Mutations in an antibody Fv against a DUF551 domain-containing protein

The target was a DUF551 domain-containing protein from the Patescibacteria group: MIVPKINDWVAYRDRSDGPGKVVAVDKKKEMFTADFLTEPDYENPSVGSPERSGWLSFSEIEYIISEPKKIAELEKEYSNST

The starting Fv, numbered sequentially along each chain, was: VH: QVQLQESGPGLVKPSETLSLTCTVSGGSISSASFKGGWIRQPPGKGLEWIGSIRVFLIPKYNPSLKSRVTISVDTSKNQFSLKMNSMTAADTAVYYCARYGLRTYDGGGISRGAAIDYWGQGTLVTVSS VL: QSALTQPPSVSGAPGQRVAISCTGSSANIGAGYDVHWYQQLPRTAPKLLIYGNSKRPSGVPDRFSGSQSGTSASLVITGLQPEDEADYFCQSYDSSLRADVFGTGTKVTVL

Co-folded model of the target and the binder:
């Protein structure tokens, strides 16, 4: 079972959402929240990327993005959108 | 405005590999918020999802096609591509590339799935000996 | 067996109401995934008609409406017009297939 850390970038299973940056972790409940970079909603731009999730299960984490170049690009995109 | 254009051969021999490219204009595919897809439609029949891709994530595939499909991205050309091995007559179809957008969320802030808001014009691929 | 089933055809006279069902399961529509609808005019690419079960993108007339209940969805066309003669497809996500799924498609004929 993958245990995320705050500031990890996760791919989340069974969703079409983009990668999520972990903002809070509850190890006791095995749950986390993240800000997801997801496809824009141009009819409702205020609900576009990034979007803060509710509490999500660790068991649905597909993988953690670990490549330093990908993380650097994600951090740049995240800081530009927040 | 985003535009998508498929390119590739219109005729493929049985057992050969199909290779198609989607060129995106009017928007960058390098963003983590970009999601592209491939859909096909046999003549006179319905739509079949082939797969989807985001540049930072592993592609998703239709389970019935997964063993012979590869979707990839080339950010330097603003393109994403489809390869489909071992083509047969049953693979004759119009192939569309697509961009996802427009979605809603559940009460927990989890996306309930995005629609395809931009479709390419489609390219007919015929598999014939 | 398709994950989303639609009637093969429906028909109506100009000005009438037609409804198209999209029957899914607990793995897709019943799991809370949105239903999207596409219109495909003859020899053209599909076009987004309804998203998020019931929302219309800009440029889609209000005579098109969508709804969802349980494991099924419906597209309703009121004030049917000749240009509405097309194929209509629903689409959702299926969690057991882990895939986007399209409905079987419905041809709307205007009499």
């Amino acid at each position: 079972m993958i245990v995320p850390k705050i500031n990890d970038w996760v791919a989340y299973r069974d969703r079409s959402d983009g990668p999520g940056k972990v903002v809070a972790v509850d190890k006791k409940k095995e749950m986390f929240t993240a800000d997801f970079l997801t496809e824009p909603d141009y009819e409702n731009p205020s609900v576009g990327s990034p979007e803060r999730s509710g509490w999500l299960s660790f068991s649905e984490i597909e993988y953690i993005i670990s490549e330093p170049k990908k993380i650097a690009e994600l951090e740049k995109e995240y800081s530009n959108s927040t | 405005q985003v535009q998508l254009q498929e390119s590739g051969p219109g005729l493929v021999k049985p057992s050969e590999t199909l290779s198609l490219t989607c060129t995106v204009s009017g928007g960058s595919i390098s963003s983590a918020s970009f999601k592209g897809g491939w859909i096909r439609q046999p003549p006179g029949k319905g739509l079949e999802w082939i797969g989807s891709i985001r540049v930072f994530l592993i592609p998703k595939y239709n389970p019935s096609l997964k063993s012979r499909v590869t979707i990839s991205v080339d950010t330097s050309k603003n393109q994403f591509s489809l390869k489909m091995n071992s083509m047969t007559a049953a693979d004759t179809a119009v192939y569309y590339c697509a961009r996802y957008g427009l979605r809603t969320y559940d009460g927990g802030g989890i996306s309930r799935g995005a629609a395809i808001d931009y479709w390419g014009q489609g390219t007919l691929v015929t598999v014939s000996s | 067996q398709s994950a989303l089933t639609q009637p093969p055809s429906v028909s109506g006279a100009p000005g009438q109401r037609v409804a198209i069902s999209c029957t899914g399961s607990s793995a897709n529509i019943g799991a809370g995934y949105d239903v999207h609808w596409y219109q495909q005019l003859p020899r053209t690419a599909p076009k987004l008609l309804i998203y998020g079960n019931s929302k219309r993108p800009s440029g889609v007339p209000d005579r098109f409406s969508g709804s969802q209940s349980g494991t099924s969805a419906s597209l309703v066309i009121t004030g049917l017009q000749p240009e509405d003669e097309a194929d209509y497809f629903c689409q959702s996500y299926d969690s057991s297939l882990r895939a986007d799924v399209f409905g079987t498609g419905t041809k709307v004929t205007v009499l």

Every structure and outcome here was predicted by computer, and none was tested by experiment.

We began with heavy p.Ser33Arg and heavy p.Thr104Val. Ser33, in CDR-H1, shared a backbone hydrogen bond with target Glu39, while Thr104 had no lasting contact. So mutated, the binder was predicted to bind more readily, and it became the current lead. Arg33 lay against target Leu37, Thr38, Pro40 and Ser49, whereas Val104 stayed clear. The arginine's longer reach may have helped, though the mutations were not tested separately.

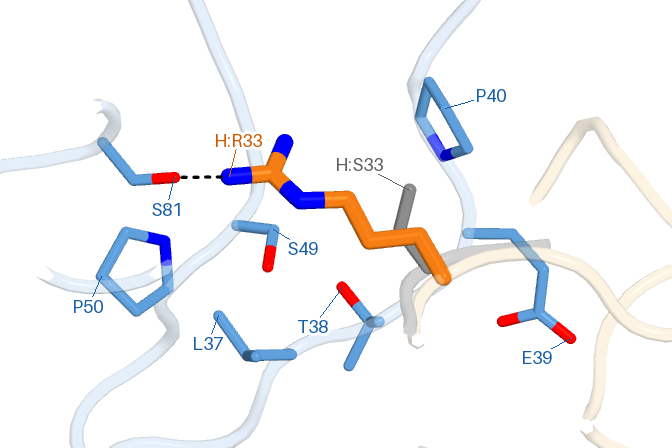
Heavy p.Ser33Arg, old side chain gray and new orange, with target residues including Leu37, Thr38, Pro40 and Ser49 in blue. Only one of the repeated predictions is pictured each time, with dashes for its possible hydrogen bonds; the text follows the consensus of the predictions, so the two can differ.

Next came heavy p.Leu102Gly and heavy p.Ser111Tyr, both in CDR-H3. Leu102 rested on target Glu43; Ser111 touched target Arg15 and hydrogen-bonded to Asp17. This variant was a stronger predicted binder and took over as the current lead. Gly102 only grazed the target, but Tyr111 spread across target Arg15, Ser16, Asp17, Thr38 and Glu39, hydrogen-bonding to the last. The ring probably added surface while keeping a hydroxyl available, and glycine may have eased the loop's fit.

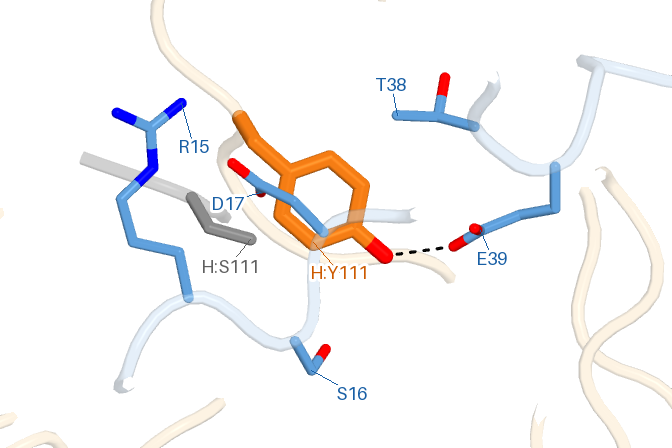
Heavy p.Ser111Tyr with target Arg15, Ser16, Asp17, Thr38 and Glu39.

We then tried heavy p.Arg33Asn with light p.Tyr51Asp. Arg33 by now had a salt bridge to target Glu77 and hydrogen bonds to Ser49 and Ser81. Light Tyr51, a framework residue, touched target Asp41 and Glu43. The pair sharply reduced predicted binding. Asn33 touched only target Thr38 and Pro40, and Asp51 hydrogen-bonded to target Tyr42. Losing the salt bridge and bringing a carboxylate near an acidic loop were both plausible costs.

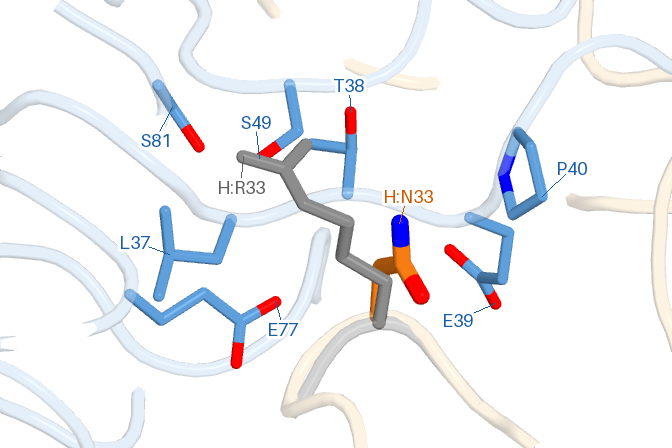
Heavy p.Arg33Asn with target Thr38, Pro40, Ser49, Glu77 and Ser81.

Heavy p.Ser31Tyr and light p.Tyr33Lys replaced a serine hydrogen-bonded to target Glu77 and a tyrosine that skimmed target Asp14 and Arg15. Here, computed binding suffered. Heavy Tyr31 hardly reached Glu77, and light Lys33 found no stable partner. The new ring may have been too bulky, or the lysine unwelcome near Arg15.

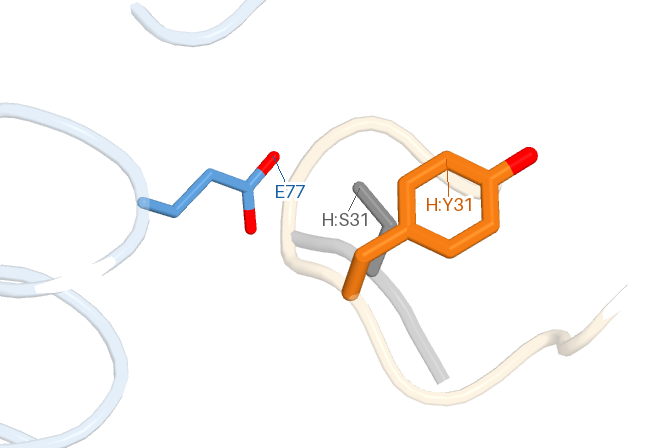
Heavy p.Ser31Tyr with target Glu77.

Another design combined heavy p.Leu57Arg and heavy p.Gly102Leu. Leu57, in CDR-H2, nestled against target Gly18, Pro19, Tyr63 and Ile65, while Gly102 brushed target Pro40 to Tyr42. The binder was now expected to bind far less readily. Arg57 gained a salt bridge to target Glu62 and bonds to the target backbone, but left its nonpolar patch, apparently a poor trade. The restored Leu102 touched target Asp41 and Glu43, and light Tyr51 lost its hold on both.

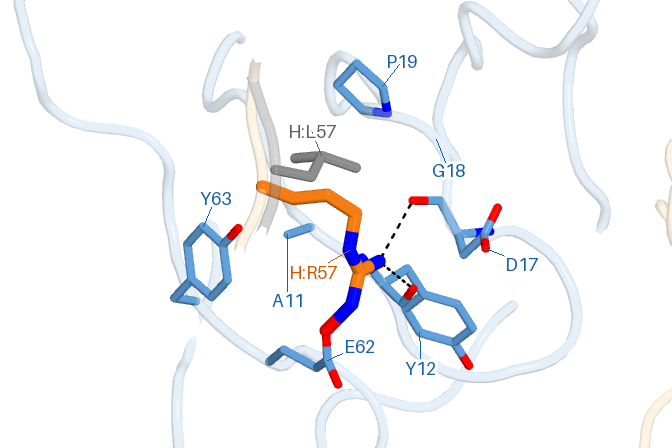
Heavy p.Leu57Arg with target Gly18, Pro19, Glu62 and Tyr63.

We turned to heavy p.Gly36Trp and light p.Ser95Arg. Gly36 had no persistent target contact, and Ser95, in CDR-L3, only grazed target Asp14. This design was modelled as a stronger binder and became the current lead. Trp36 stayed off the target and Arg95 still only grazed Asp14, so their own contacts did not explain it. Elsewhere, heavy Phe34 met target Pro40 and heavy Arg103 gained a backbone bond to target Tyr42, suggesting an indirect effect on the loops.

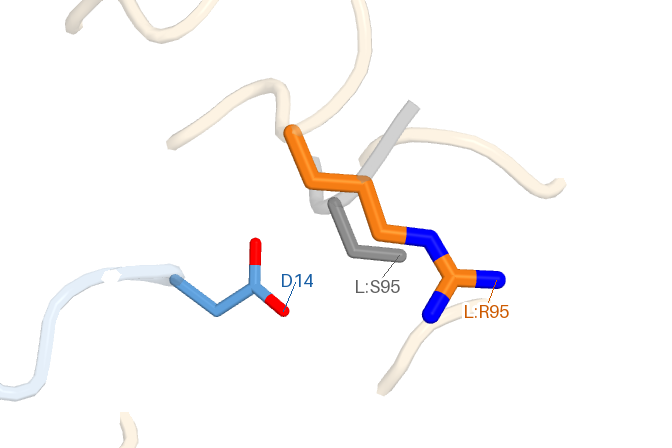
Light p.Ser95Arg with target Asp14.

Heavy p.Ser31Gly came with light p.Arg56Pro. Ser31 still bonded to target Glu77, and Arg56 had no regular partner. These mutations did not appreciably alter predicted binding, so the current lead stood. Pro56 stayed off the target, and Gly31 gave up the hydrogen bond, which seemed dispensable, perhaps because heavy Arg33 now bonded to Glu77 through its backbone.

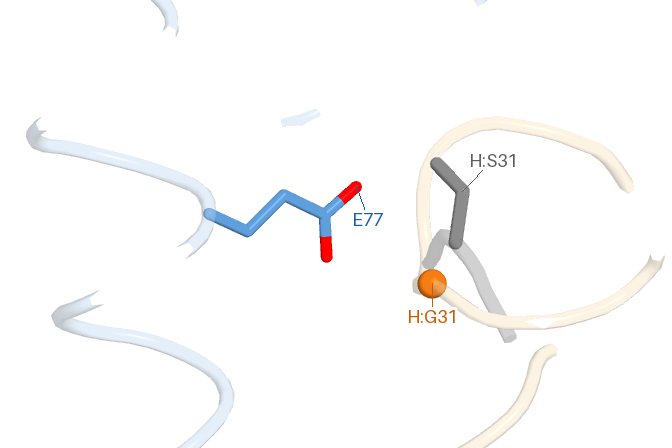
Heavy p.Ser31Gly with target Glu77.

Heavy p.Leu57Arg returned, this time with heavy p.Tyr100Ser. Leu57 sat on its nonpolar patch, and Tyr100 lightly touched target Glu39. Predicted binding suffered badly. Ser100 remained marginal, while Arg57 again abandoned the patch for target Glu62 and nearby backbone. A large drop with different partners pointed toward the loss of leucine's hydrophobic packing.

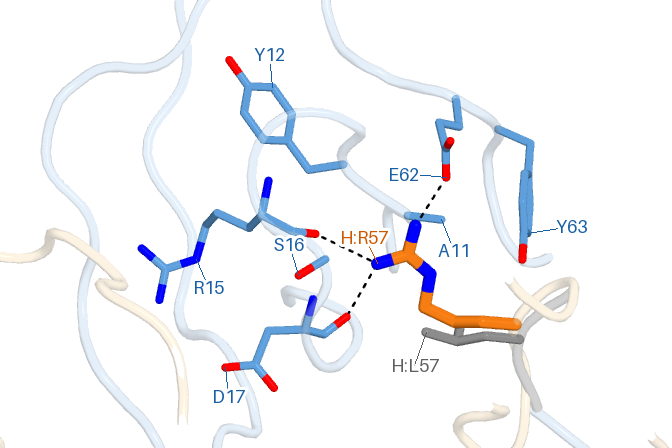
Heavy p.Leu57Arg with target Ala11, Arg15, Asp17, Glu62 and Tyr63.

We next paired heavy p.Gly109Pro with light p.Tyr33Thr. The Gly109 backbone bonded to target Glu51; light Tyr33 lay on target Arg15 and bonded to the Asp14 backbone. Thus changed, the binder was predicted to bind less readily. Pro109, with no amide hydrogen to donate, lost the bond and just brushed Arg15, and Thr33 made no lasting contact. Either loss could have mattered.

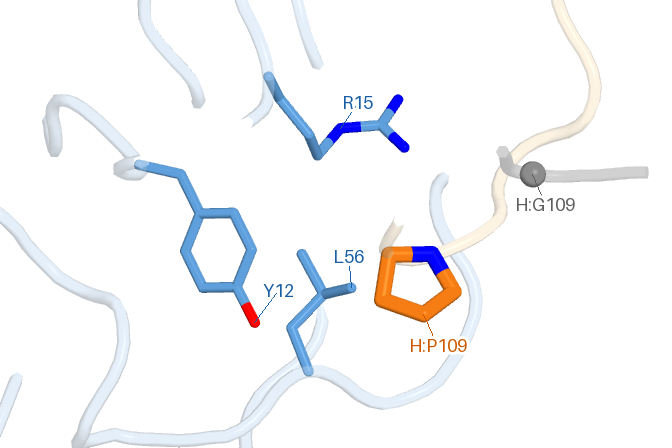
Heavy p.Gly109Pro with target Tyr12, Arg15 and Leu56, the old binder overlaid on the new pose.

Then came heavy p.Ile58Pro and heavy p.Tyr111Thr. Ile58 leaned on target Tyr63 and bonded to it through the backbone; Tyr111 covered target Arg15, Ser16 and Glu39. The variant was a much weaker predicted binder. Pro58 kept the packing without the bond, and Thr111 retained only Arg15, presumably being too short to bridge to Glu39.

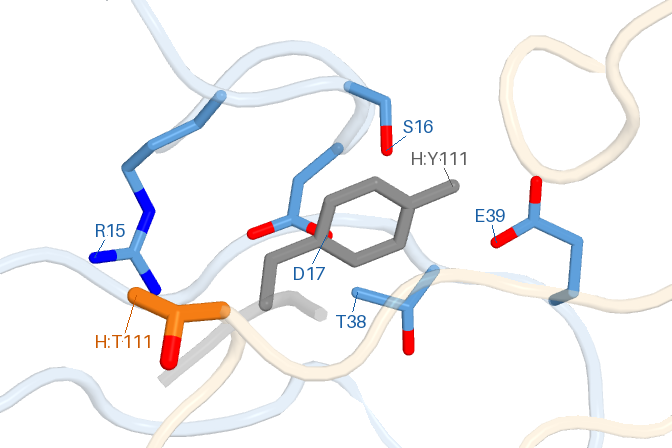
Heavy p.Tyr111Thr with target Arg15, Ser16 and Glu39.

Heavy p.Gly102Pro and heavy p.Val104Lys changed residues that skimmed target Tyr42 and Asp41, respectively. Together they greatly reduced computed binding. Pro102 pressed against Tyr42 and Lys104 stayed peripheral, but heavy Arg103, between them, lost its backbone bond to Tyr42. As with leucine earlier, the loop may have needed glycine's smallness or flexibility at 102.

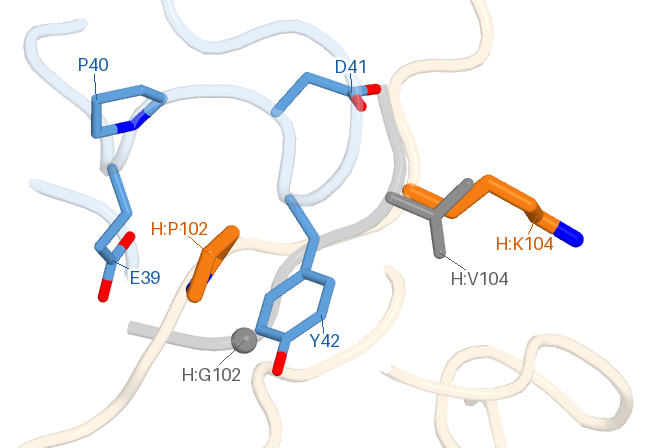
Heavy p.Gly102Pro and heavy p.Val104Lys with target Glu39 to Tyr42.

Heavy p.Gly107Ile was joined by heavy p.Tyr111Arg. Gly107 was in faint contact with target Glu51, and Tyr111 hydrogen-bonded to target Glu39. For this pair, modelled binding declined. Ile107 had no stable contact, and Arg111 merely brushed target Asp14. Length apparently could not replace the ring, and target Arg15 may have repelled the new charge.

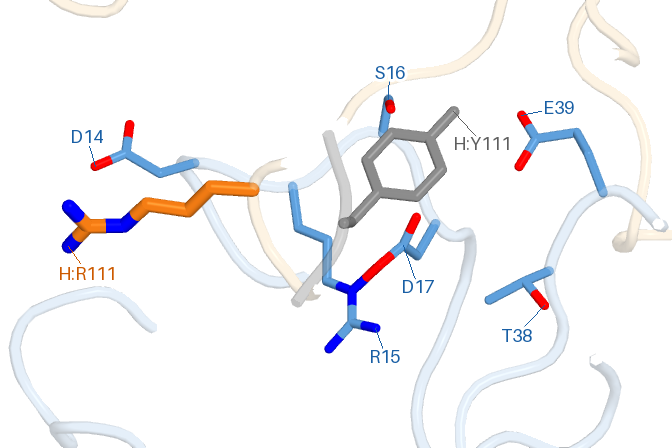
Heavy p.Tyr111Arg with target Asp14, Arg15, Ser16 and Glu39.

We moved to heavy p.Ser31Thr and heavy p.Phe56Ile. Ser31 bonded to target Glu77, and Phe56 lay on the target's helix at Lys70, Glu73 and Leu74. The binder was expected to bind much as before, and the current lead was kept. Thr31 preserved the bond, while Ile56 settled against target Ile65, Lys70 and Leu74. Nonpolar bulk seemed sufficient there, aromatic or not.

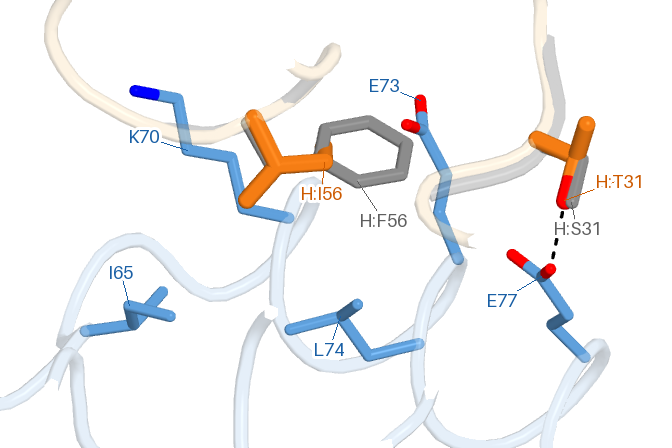
Heavy p.Phe56Ile and heavy p.Ser31Thr with target Ile65, Lys70, Glu73, Leu74 and Glu77.

Heavy p.Arg103Asn accompanied heavy p.Gly108Glu. Arg103 formed a salt bridge with target Glu51 and bonded to the target backbone at Glu39, Tyr42 and Gly48; Gly108 grazed Glu51. This variant was a far weaker binder in the prediction. Asn103 scarcely touched target Asp41 and Tyr42, and Glu108 made a backbone bond to target Gly54. Dismantling the arginine's network while adding negative charge to an acidic region was the likely cause.

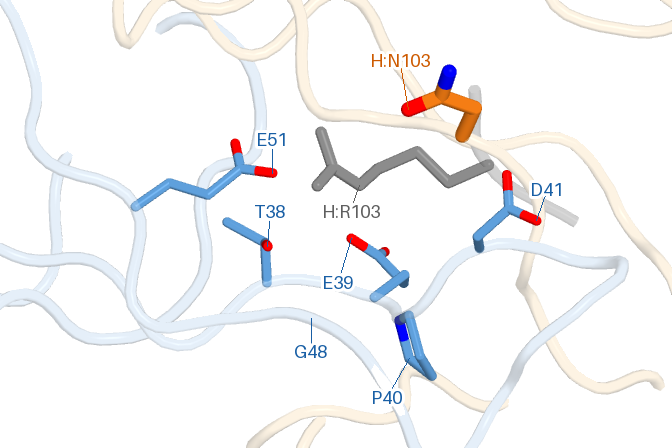
Heavy p.Arg103Asn with target Thr38, Glu39, Asp41, Gly48 and Glu51.

Heavy p.Phe56Glu and light p.Tyr51Lys replaced rings resting on the target's helix and on target Tyr42, respectively. In this binder, they cut predicted binding severely. Glu56 kept only target Lys70, and Lys51 hardly engaged target Asp41 or Glu43 despite its opposite charge. Both sites probably preferred a nonpolar surface.

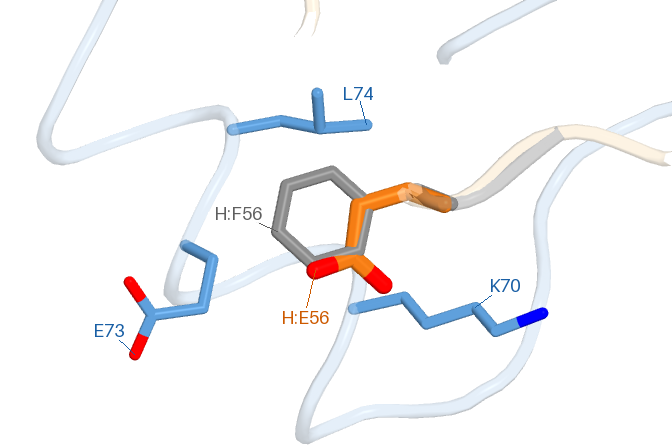
Heavy p.Phe56Glu with target Lys70, Glu73 and Leu74.

We also examined light p.Tyr51Phe with light p.Asp100Ile. Tyr51 lay against target Tyr42, and Asp100 was out of contact. Computed binding was essentially unaffected, and the current lead stayed. Phe51 touched target Tyr42 and Glu43, and Ile100 remained clear, so the tyrosine's hydroxyl appeared unnecessary.

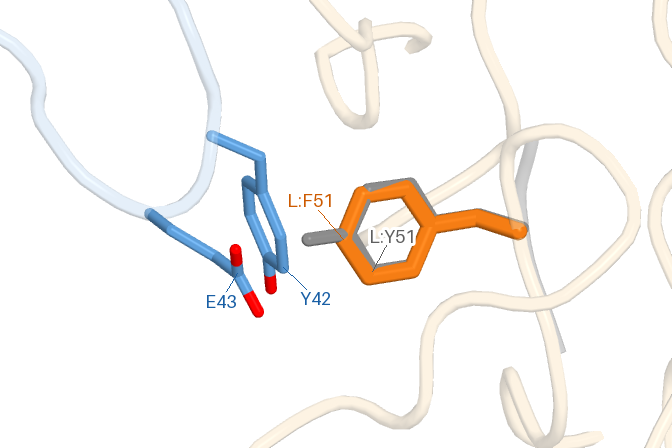
Light p.Tyr51Phe with target Tyr42 and Glu43.

Heavy p.Lys35Glu came with light p.Gln91Tyr. Lys35 just reached target Glu39, while Gln91 had no enduring contact. The binder was now predicted to bind far less readily. Tyr91 stayed off the target. Glu35 formed a salt bridge with target Arg15, yet heavy Arg54, Leu57 and Arg103 all lost contacts. An acid near target Glu39 may have disturbed the interface.

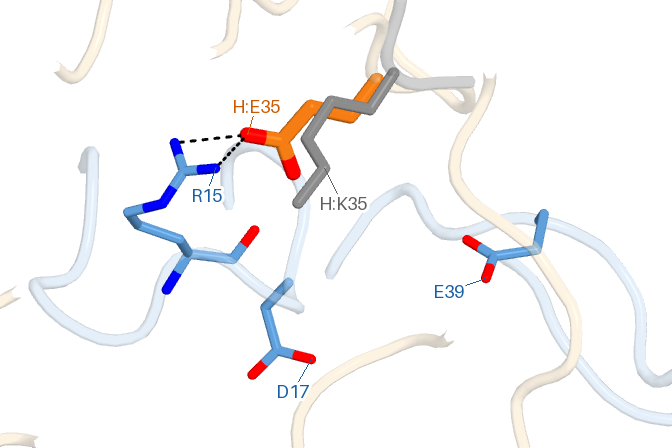
Heavy p.Lys35Glu with target Arg15, Asp17 and Glu39.

Light p.Tyr51Leu and light p.Tyr93Ser changed the ring on target Tyr42 and a tyrosine with no consistent partner. The variant was about equally effective as a predicted binder and was not carried forward. Leu51 still lay on Tyr42, and Ser93 stayed clear, again suggesting that position 51 needed nonpolar contact more than a ring.

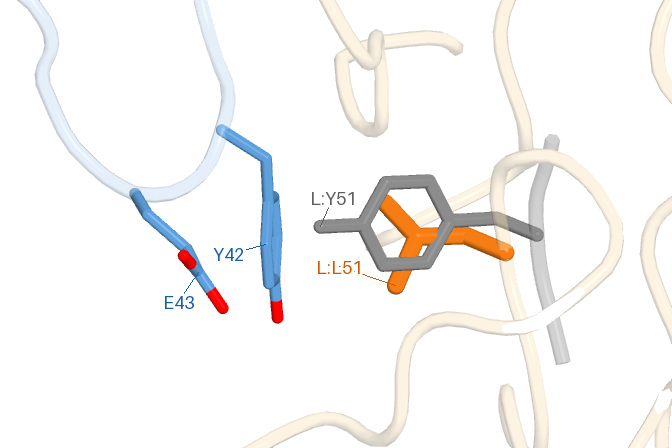
Light p.Tyr51Leu with target Tyr42 and Glu43.

The best design overall therefore carried heavy p.Ser33Arg, p.Gly36Trp, p.Leu102Gly, p.Thr104Val and p.Ser111Tyr, plus light p.Ser95Arg. It was predicted to bind far better than the start, with a confidently modelled interface.

Its sequence was: VH: QVQLQESGPGLVKPSETLSLTCTVSGGSISSARFKWGWIRQPPGKGLEWIGSIRVFLIPKYNPSLKSRVTISVDTSKNQFSLKMNSMTAADTAVYYCARYGGRVYDGGGIYRGAAIDYWGQGTLVTVSS VL: QSALTQPPSVSGAPGQRVAISCTGSSANIGAGYDVHWYQQLPRTAPKLLIYGNSKRPSGVPDRFSGSQSGTSASLVITGLQPEDEADYFCQSYDRSLRADVFGTGTKVTVL

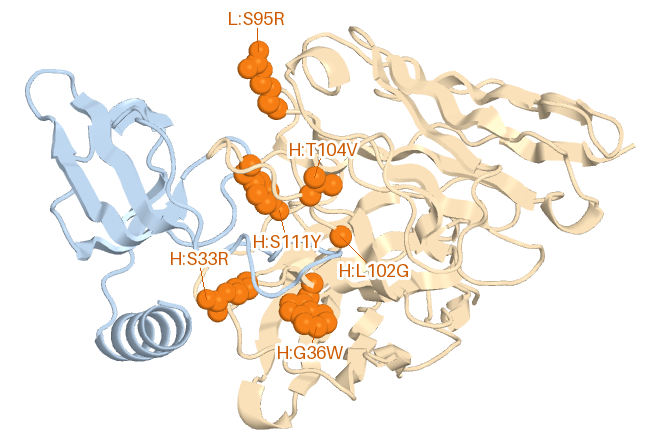
The whole final complex, target pale blue and binder pale orange, with side chains that differ from the start as orange spheres.

So what did this target want? Mutations always came in pairs, so individual roles remained inferences. The predictions favored long, positive side chains reaching its acids: heavy Arg33 at target Glu77 and heavy Arg103 at target Glu51, alongside the unmutated heavy Arg54 at target Glu39. They favored tyrosine at heavy 111, spanning target Arg15 to Glu39, and probably at light 33. Nonpolar side chains suited heavy 56 on the target's helix, heavy 57 between target Pro19 and Tyr63, and light 51 on target Tyr42. Heavy 102 did best as glycine and heavy 31 as something small, while heavy Trp36 and light Arg95 were favored together for unclear reasons.

The predictions argued against charges at those nonpolar sites, acids at heavy 35 or 108, shortening heavy Arg33 or Arg103, and prolines at heavy 58, 102 or 109, where backbone bonds to the target were lost. A new salt bridge did not rescue designs that gave up established packing.